# Fitting a helical minibinder to a DUF4412 domain

A binding site built largely from β-strands poses an awkward chemical problem. Methionines, prolines and aromatic rings lie among lysines and acidic side chains, so a binder must cover the nonpolar surface without stripping water from polar groups that then find no partner. The site here belonged to a DUF4412 domain-containing protein from Povalibacter. All structures and effects on binding described here came from computational prediction, not from laboratory measurement.

Target sequence: MLRNTRVHWFAASLGMCAFFSGQALAADVYQGTVKFKNAAGKPVTATLVITLDKAMAEEDRKAVAEQVKANPDSAKSVLAGKPQLGTIQAEDRSVPIRFASVTPMDNGDSVIVISDEPMGFLGGSKKSKKGFDLTYAMISTKASGPGKGEIGPAAKIKWMDSGAPAPVRYDNQIVWIEDVTKTPKP

Starting binder sequence: MSLDDEAFLLYEILAHKWSYADNTEKYKKLLIELHEYYELIDKGDIKKAKKIIKKFKKYIKENFG

In silico complex, binder last:
Amino acid sequence: MLRNTRVHWFAASLGMCAFFSGQALAADVYQGTVKFKNAAGKPVTATLVITLDKAMAEEDRKAVAEQVKANPDSAKSVLAGKPQLGTIQAEDRSVPIRFASVTPMDNGDSVIVISDEPMGFLGGSKKSKKGFDLTYAMISTKASGPGKGEIGPAAKIKWMDSGAPAPVRYDNQIVWIEDVTKTPKP
Amino acid sequence: MSLDDEAFLLYEILAHKWSYADNTEKYKKLLIELHEYYELIDKGDIKKAKKIIKKFKKYIKENFG
Repeated sequence: MLRNTRVHWFAASLGMCAFFSGQALAADVYQGTVKFKNAAGKPVTATLVITLDKAMAEEDRKAVAEQVKANPDSAKSVLAGKPQLGTIQAEDRSVPIRFASVTPMDNGDSVIVISDEPMGFLGGSKKSKKGFDLTYAMISTKASGPGKGEIGPAAKIKWMDSGAPAPVRYDNQIVWIEDVTKTPKP
Repeated sequence: MSLDDEAFLLYEILAHKWSYADNTEKYKKLLIELHEYYELIDKGDIKKAKKIIKKFKKYIKENFG
């Protein structure tokens, strides 16, 4: 199995007792280019990959918003208690997605993803302030051609009355995401 | 709709228009200014924050209908 992987490299090695055929479902994968300064202050261009394995139900999004509005200092702990929905990855860094929202637009989608963990040096910041300890990314996709977005690798987030999350302040400069593409689901 | 929700809606519209724009630098500057709304609210400068919203409502109406 491991060395002589047949035509099907389904990972029985995952140790799951359930039927693994469900593991073949494709995730939504968004990929773009970010430019930032690393910890040494040097400019870097990297690929940002957002993998969204699971949707987040409207009621779960609203529950997060209500909990955080009742106690704003709890945002990180509230998010950490949510199931992982996917990942935000750049270079050797990967953070879990704890909140996701996909809003249909005329010719694509608006996608918001939040991690309870910061991505640190992605924006060149060596320090974070109290309350700037989340990752926030918002992207606009297109049916064809490249999309665009932004990422706050050390963000503070405000939850609107509508339940929508917005980055109130970035500890770092805005990191723009260029040439966003989406891998189609099968 | 609250003032904060209006600001976010304007942000979302503008960011979406930016995704189709040939001149991305103009839209980046506008998005940066709209991010300033949230900082002004956090500082308690409600009057300046409202001026930003009013400016962007007018801009959207005049440029995108």

The 65-residue binder met the target with its first two helices. Helix 1 stretched from target K158 and M160 across M138 toward K142, while helix 2 lay against target W176, I174 and the segment from A166 to Y170. Each mutant carried a pair of binder mutations and was compared with the running best, initially the starting design.

## S19F and Y27P

Binder S19, in helix 1, made hydrogen bonds involving backbone atoms with target K142 and K148. Y27, in helix 2, had no steady contact. With S19F and Y27P, predicted binding came out stronger than for the starting design, and this mutant became the running best.

F19 packed against target S140, K148, G149 and W176, while P27 only grazed W176. The binder shifted, bringing its F8 onto target P165 and P167 and its E12 away from M138. The new ring probably helped by covering surface that serine could not reach, although the proline may have contributed.

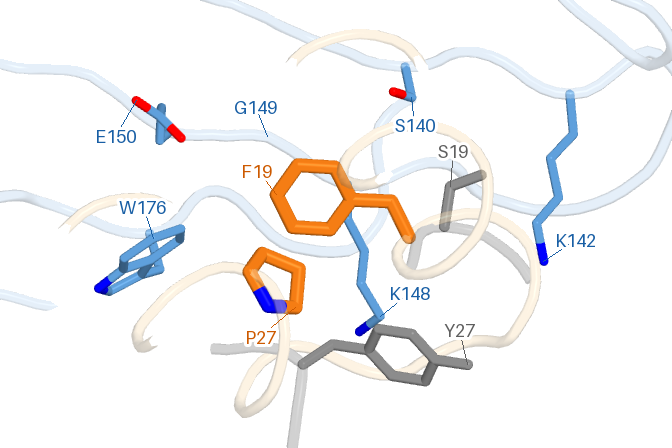
S19F and Y27P near target S140, K148, G149 and W176, with old side chains gray, new ones orange and target residues blue. The close-ups each come from a single predicted structure, whose polar contacts are dashed; the text goes by what most predictions agree on, which may be fewer bonds.

## A15P and N23M

Binder A15, in helix 1, brushed target M138, and loop residue N23 had no lasting contact. Predicted affinity after A15P and N23M stood far below that of the running best.

No reliable binding arrangement emerged. Proline lacks the amide hydrogen needed within a helix, so it may have distorted helix 1.

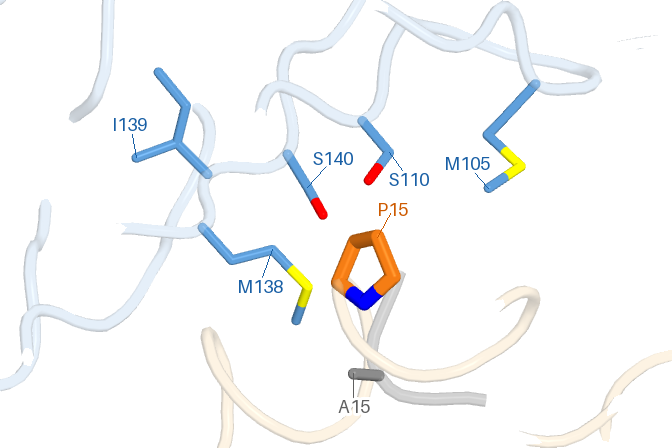
A15P, overlaid on the earlier pose, near target M105, M138 and S140.

## D5N and F8E

In helix 1, binder D5 touched target M160 and hydrogen-bonded to S162, while F8 rested on I112 and the stretch from A164 to P167. The bottom line on D5N and F8E was much poorer predicted binding.

The model could not place this mutant with confidence. F8E was the likelier cause, since it exchanged a ring for a charge on a nonpolar patch.

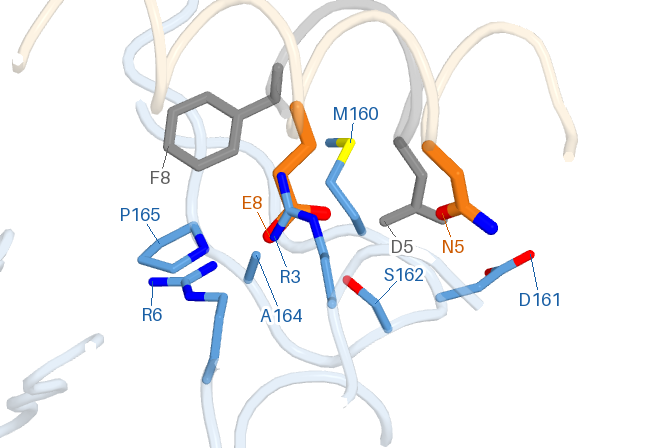
F8E and D5N, overlaid on the earlier pose, near target M160, S162, A164 and P165.

## E12F and K28R

Binder E12, in helix 1, touched target M105 and hydrogen-bonded to S110. K28, in helix 2, lay against target W176. There was reason to expect that E12F and K28R made binding much weaker.

The complex was left uncertain. Phenylalanine cannot accept a hydrogen bond from serine as glutamate does, which may have mattered more than the charge-preserving K28R.

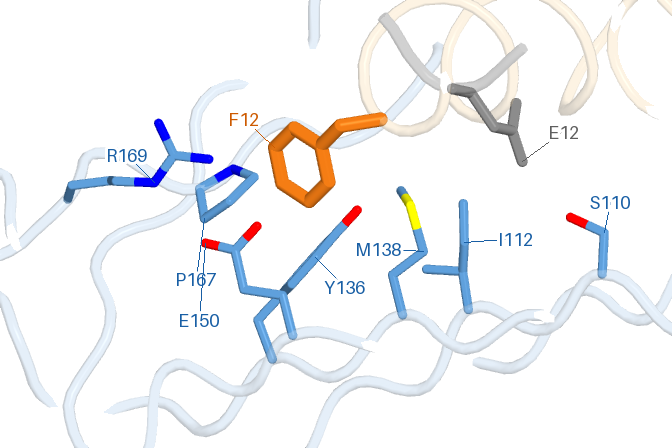
E12F near target S110, I112, Y136 and M138.

## E12K and Y38E

Binder E12 was replaced again, along with Y38, whose ring reached from helix 2 to target A166 and V168. With E12K and Y38E, the complex was predicted to form far less readily.

No dependable pose was found. Lysine reversed the charge beside target S110, and glutamate put a carboxylate against nonpolar side chains, so either could have been responsible.

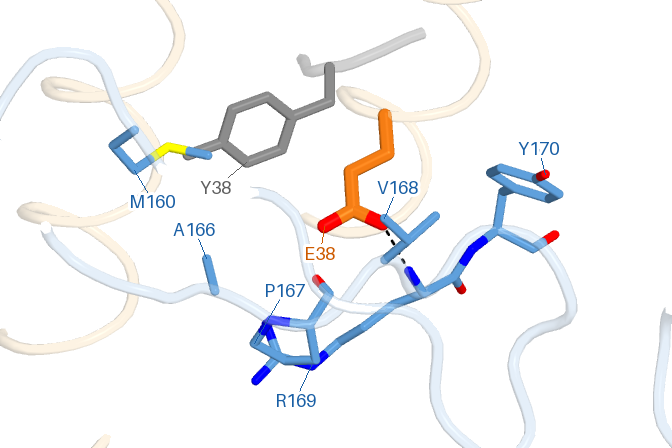
Y38E near target A166, P167 and V168.

## D4E and H35Y

Binder D4, early in helix 1, formed a salt bridge with target K158 and touched M160. H35, in helix 2, hydrogen-bonded to the backbone of target P167 and packed against V168, R169 and Y170. With D4E and H35Y, computed binding came out far weaker than for the running best.

The binder's position became uncertain. Glutamate's extra length may have misaligned the salt bridge, or tyrosine's hydroxyl may have lacked room or a partner.

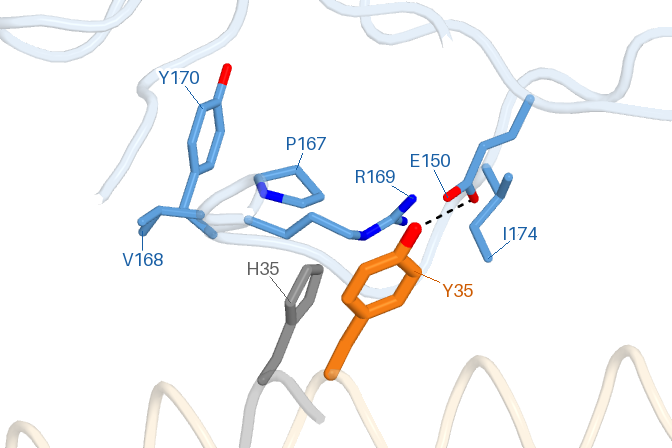
H35Y near target P167, V168, R169 and Y170.

## F8W and E36K

Binder F8 covered target I112 and A164 through P167, whereas E36, in helix 2, had no persistent contact. Modelled affinity after F8W and E36K stood below that of the running best.

W8 kept target A166 and P167 and reached Y136 and M160, but left I112, A164 and P165. K36 found no steady partner. The binder moved, and its D4, Y11 and E12 lost their packing on target M160, M138 and M105, respectively. The larger ring may have displaced helix 1.

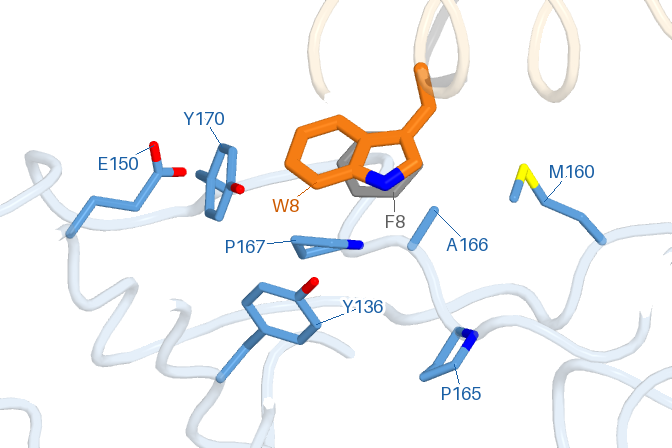
F8W near target Y136, M160, A166 and P167, with the old binder overlaid on the new pose.

## D4N and Y11R

Binder D4 paired with target K158, and Y11, further along helix 1, packed on M138 and hydrogen-bonded to E150. The predicted verdict on D4N and Y11R was much poorer binding.

No convincing complex resulted. Arginine could in principle have paired with target E150, but this mutant gave up both the ring on M138 and the charge facing K158.

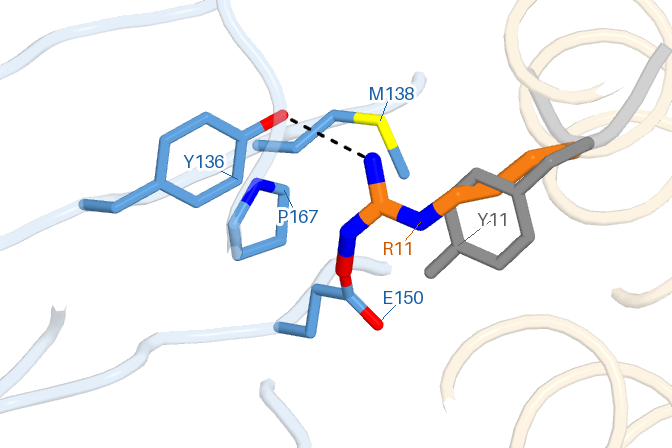
Y11R near target Y136, M138 and E150.

## F8Y and N23Q

Binder F8 lay on the nonpolar patch around target I112 and A166, while N23 had no regular partner. F8Y and N23Q were expected to make binding much weaker.

The model settled on no trustworthy pose. Even an added hydroxyl may be costly at position 8 if it is buried unpaired, though the loop mutation could not be excluded.

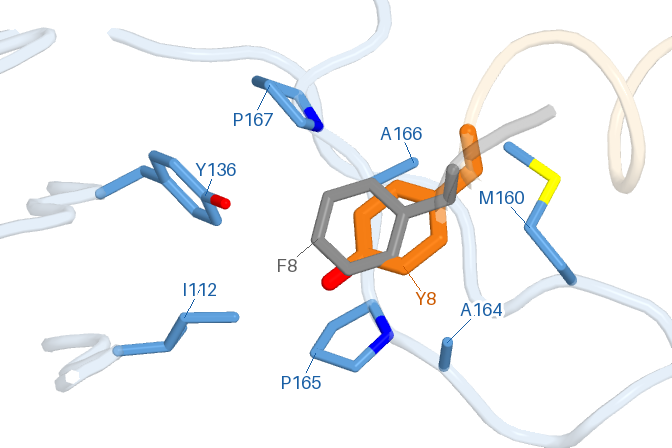
F8Y near target I112, Y136, A166 and P167.

## Y20F and H35Q

Binder Y20, at the end of helix 1, touched target N107 and K142 and made a backbone hydrogen bond with the latter. H35 lay along target P167 to Y170. Once the binder carried Y20F and H35Q, its complex was predicted to form much less readily.

Its placement was unreliable. Y20F removed only a hydroxyl, so the more plausible cause was trading the flat ring at position 35 for a flexible amide.

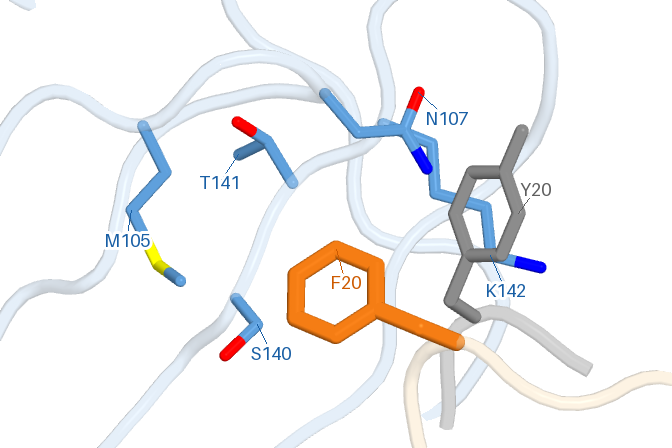
Y20F near target M105, N107 and K142.

## D4W and N23E

Binder D4 sat against target K158 and M160, and N23 again offered no stable contact to lose. With D4W and N23E, predicted binding came out far weaker than for the running best.

No clear binding mode appeared. Tryptophan cannot form a salt bridge, and the losses with glutamate and asparagine also fitted a preference for a short acid here, though each had a companion mutation.

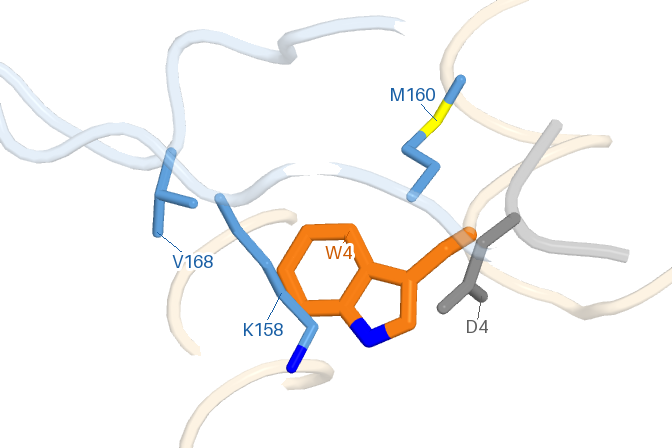
D4W near target K158, M160 and V168.

## N23D and P27E

Binder N23 made no sustained contact, and P27 only skimmed target W176. Computed affinity after N23D and P27E fell far below that of the running best.

The pose could not be established, and such sparse contacts did not explain the loss. The added negative charge or an altered turn into helix 2 might have been involved.

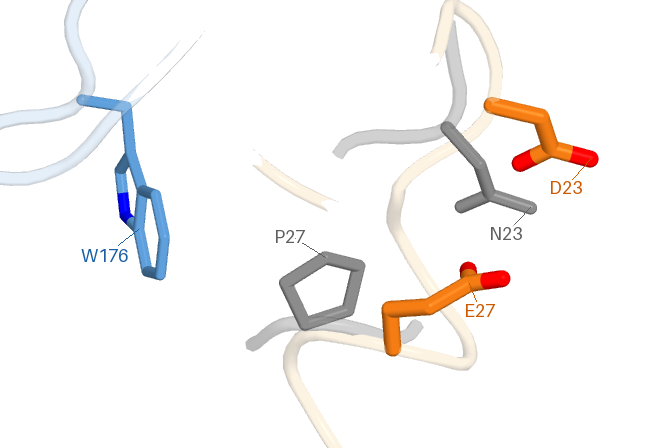
N23D and P27E, overlaid on the earlier pose, with target W176.

## E12W and F19K

Binder E12 contacted target M105 and S110, while F19 lay against S140, K148, G149 and W176. The upshot of E12W and F19K was poorer predicted binding.

No firm arrangement was obtained. Like the other replacements at position 12, tryptophan removed the carboxylate, while F19K put a positive charge in place of a ring beside target K148.

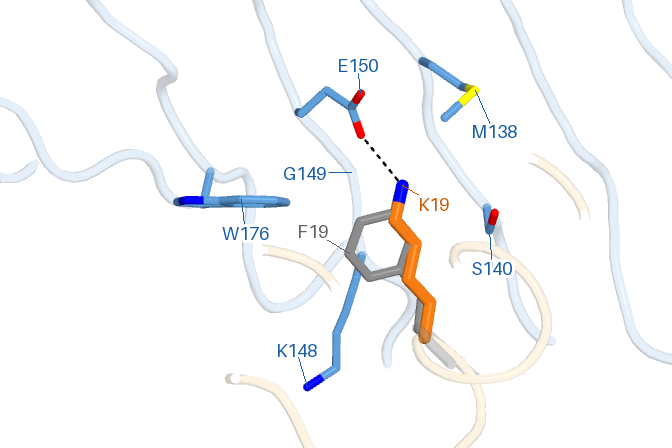
F19K near target S140, K148, E150 and W176.

## F8W and K28L

Binder F8 occupied the patch by target I112 and P167, and K28 rested on W176. There was reason to expect much weaker binding from F8W and K28L.

This time no credible pose emerged. The loss exceeded that with F8W and E36K, hinting that branched leucine was a poor substitute for lysine's long chain on the target's tryptophan.

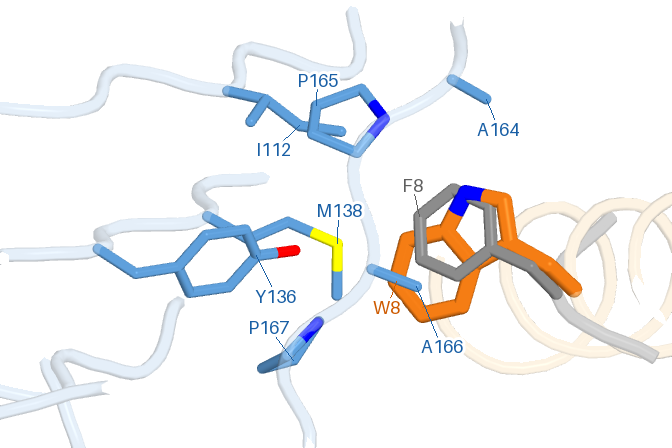
F8W near target I112, Y136, A166 and P167.

## F19H and E39W

Binder F19 packed between target S140 and W176, while E39, in helix 2, made only glancing contact with R169. After F19H and E39W, the complex was predicted to form far less readily.

The model was unsure where the binder sat. Histidine is smaller and more polar than phenylalanine and may have covered this surface poorly, although the bulky W39 could also have interfered.

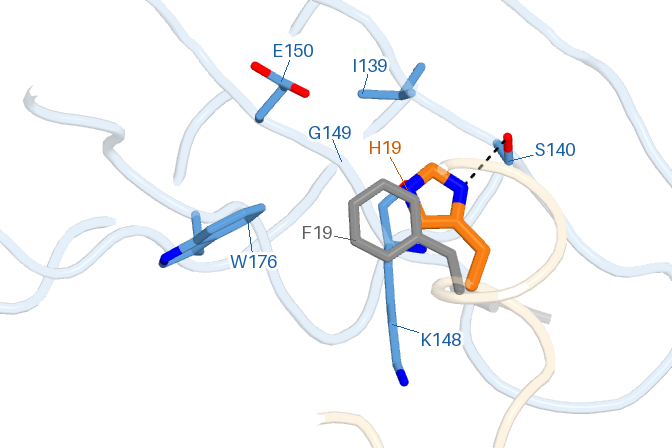
F19H near target S140, K148, G149 and W176.

## F8Y and L31S

Binder F8 lay over target I112 and A164 to P167, and L31, in helix 2, packed against Y170 and I174. With F8Y and L31S, modelled binding came out far weaker than for the running best.

No well-defined complex formed in the model. Both mutations introduced hydroxyls at nonpolar contacts, and serine probably left a gap as well.

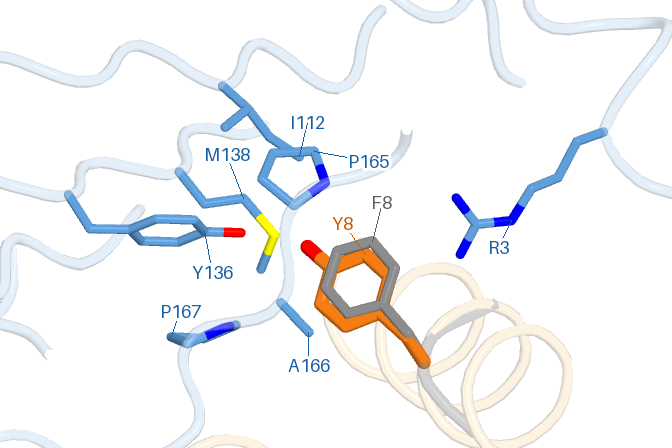
F8Y, overlaid on the earlier pose, near target I112, Y136, A166 and P167.

## Y38F and I60Y

Binder Y38 touched target A166 and V168, while I60, in helix 3, had no steady contact. Predicted affinity after Y38F and I60Y stood far above that of the running best, and this mutant took its place.

F38 kept both partners and added target K158, and binder L31 gained W176. Binder D5 and F8 lost their packing on M160 and P165, respectively. Shedding a hydroxyl plausibly suited this nonpolar spot. Y60 made no lasting contact, but an effect through the binder's fold remained possible.

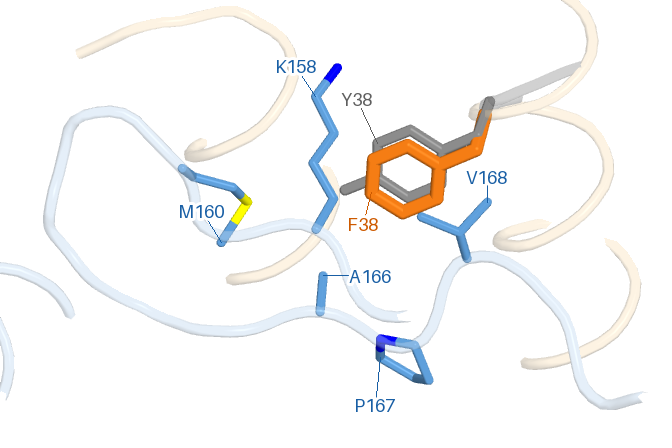
Y38F near target K158, A166 and V168.

## Y20A and H35F

Binder Y20 lay against target N107 and K142, and H35 hydrogen-bonded to the P167 backbone while touching V168 through Y170. The bottom line on Y20A and H35F was improved predicted binding, making this the running best.

A20 left target N107 but kept the K142 backbone hydrogen bond, which needs no large side chain. F35 gave up its predecessor's hydrogen bond and packed along target P167 to Y170. Binder D5 regained M160, L31 exchanged Y170 for E150, and P27 left W176. Given the tyrosine and glutamine mutants, position 35 seemed to prefer a nonpolar ring, though its contribution was never isolated.

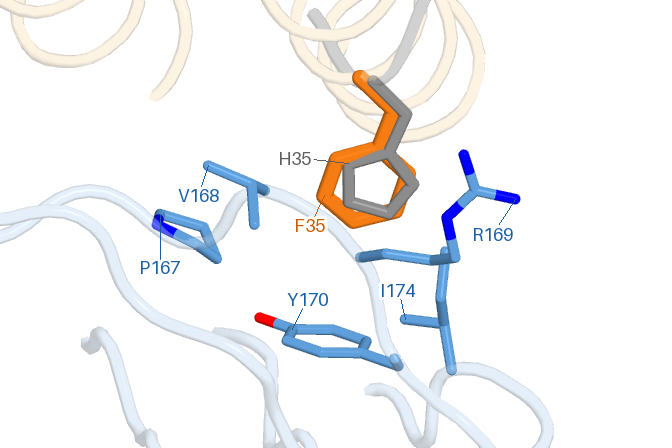
H35F near target P167, V168, R169 and Y170.

## What this target wants from a binder

The best design overall carried S19F, Y20A, Y27P, H35F, Y38F and I60Y. Its interface was modelled with confidence, and its predicted binding was far stronger than that of the starting design.

Final binder sequence: MSLDDEAFLLYEILAHKWFAADNTEKPKKLLIELFEYFELIDKGDIKKAKKIIKKFKKYYKENFG

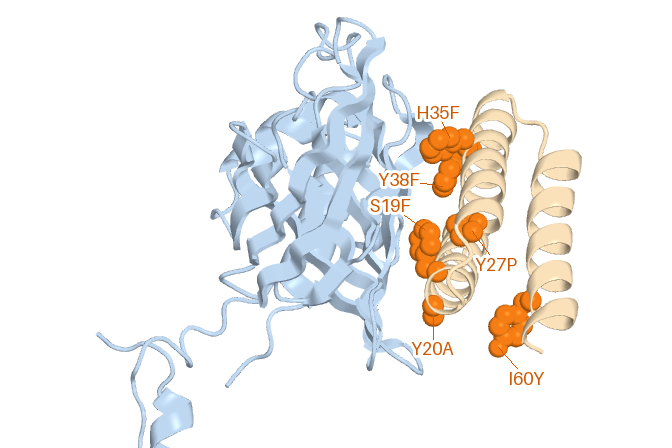
The whole final complex, with the target pale blue, the binder pale orange and side chains that differ from the start as orange spheres.

Because mutations came in pairs, preferences at single positions remain inferences. The predictions favored phenylalanine at binder position 8 against target I112, M160 and A166, at 19 beside G149 and W176, at 35 along P167 to Y170, and at 38 against A166 and V168. They also favored keeping L31 against target I174 and W176, with K28 on that same tryptophan.

Around this packing, the predictions favored retaining specific polar pairs: binder D4 with target K158, D5 with S162, Y11 with E150, and E12 with S110. Alanine sufficed at position 20. The final model also had binder H16 hydrogen-bonded to target S140, and salt bridges from binder K17 to D106 and D22 to K142, none tested by mutation.

The predictions disfavored charges or polar groups at the phenylalanine positions, a larger ring at 8, proline in the middle of helix 1, and replacing the acids at 4 and 12.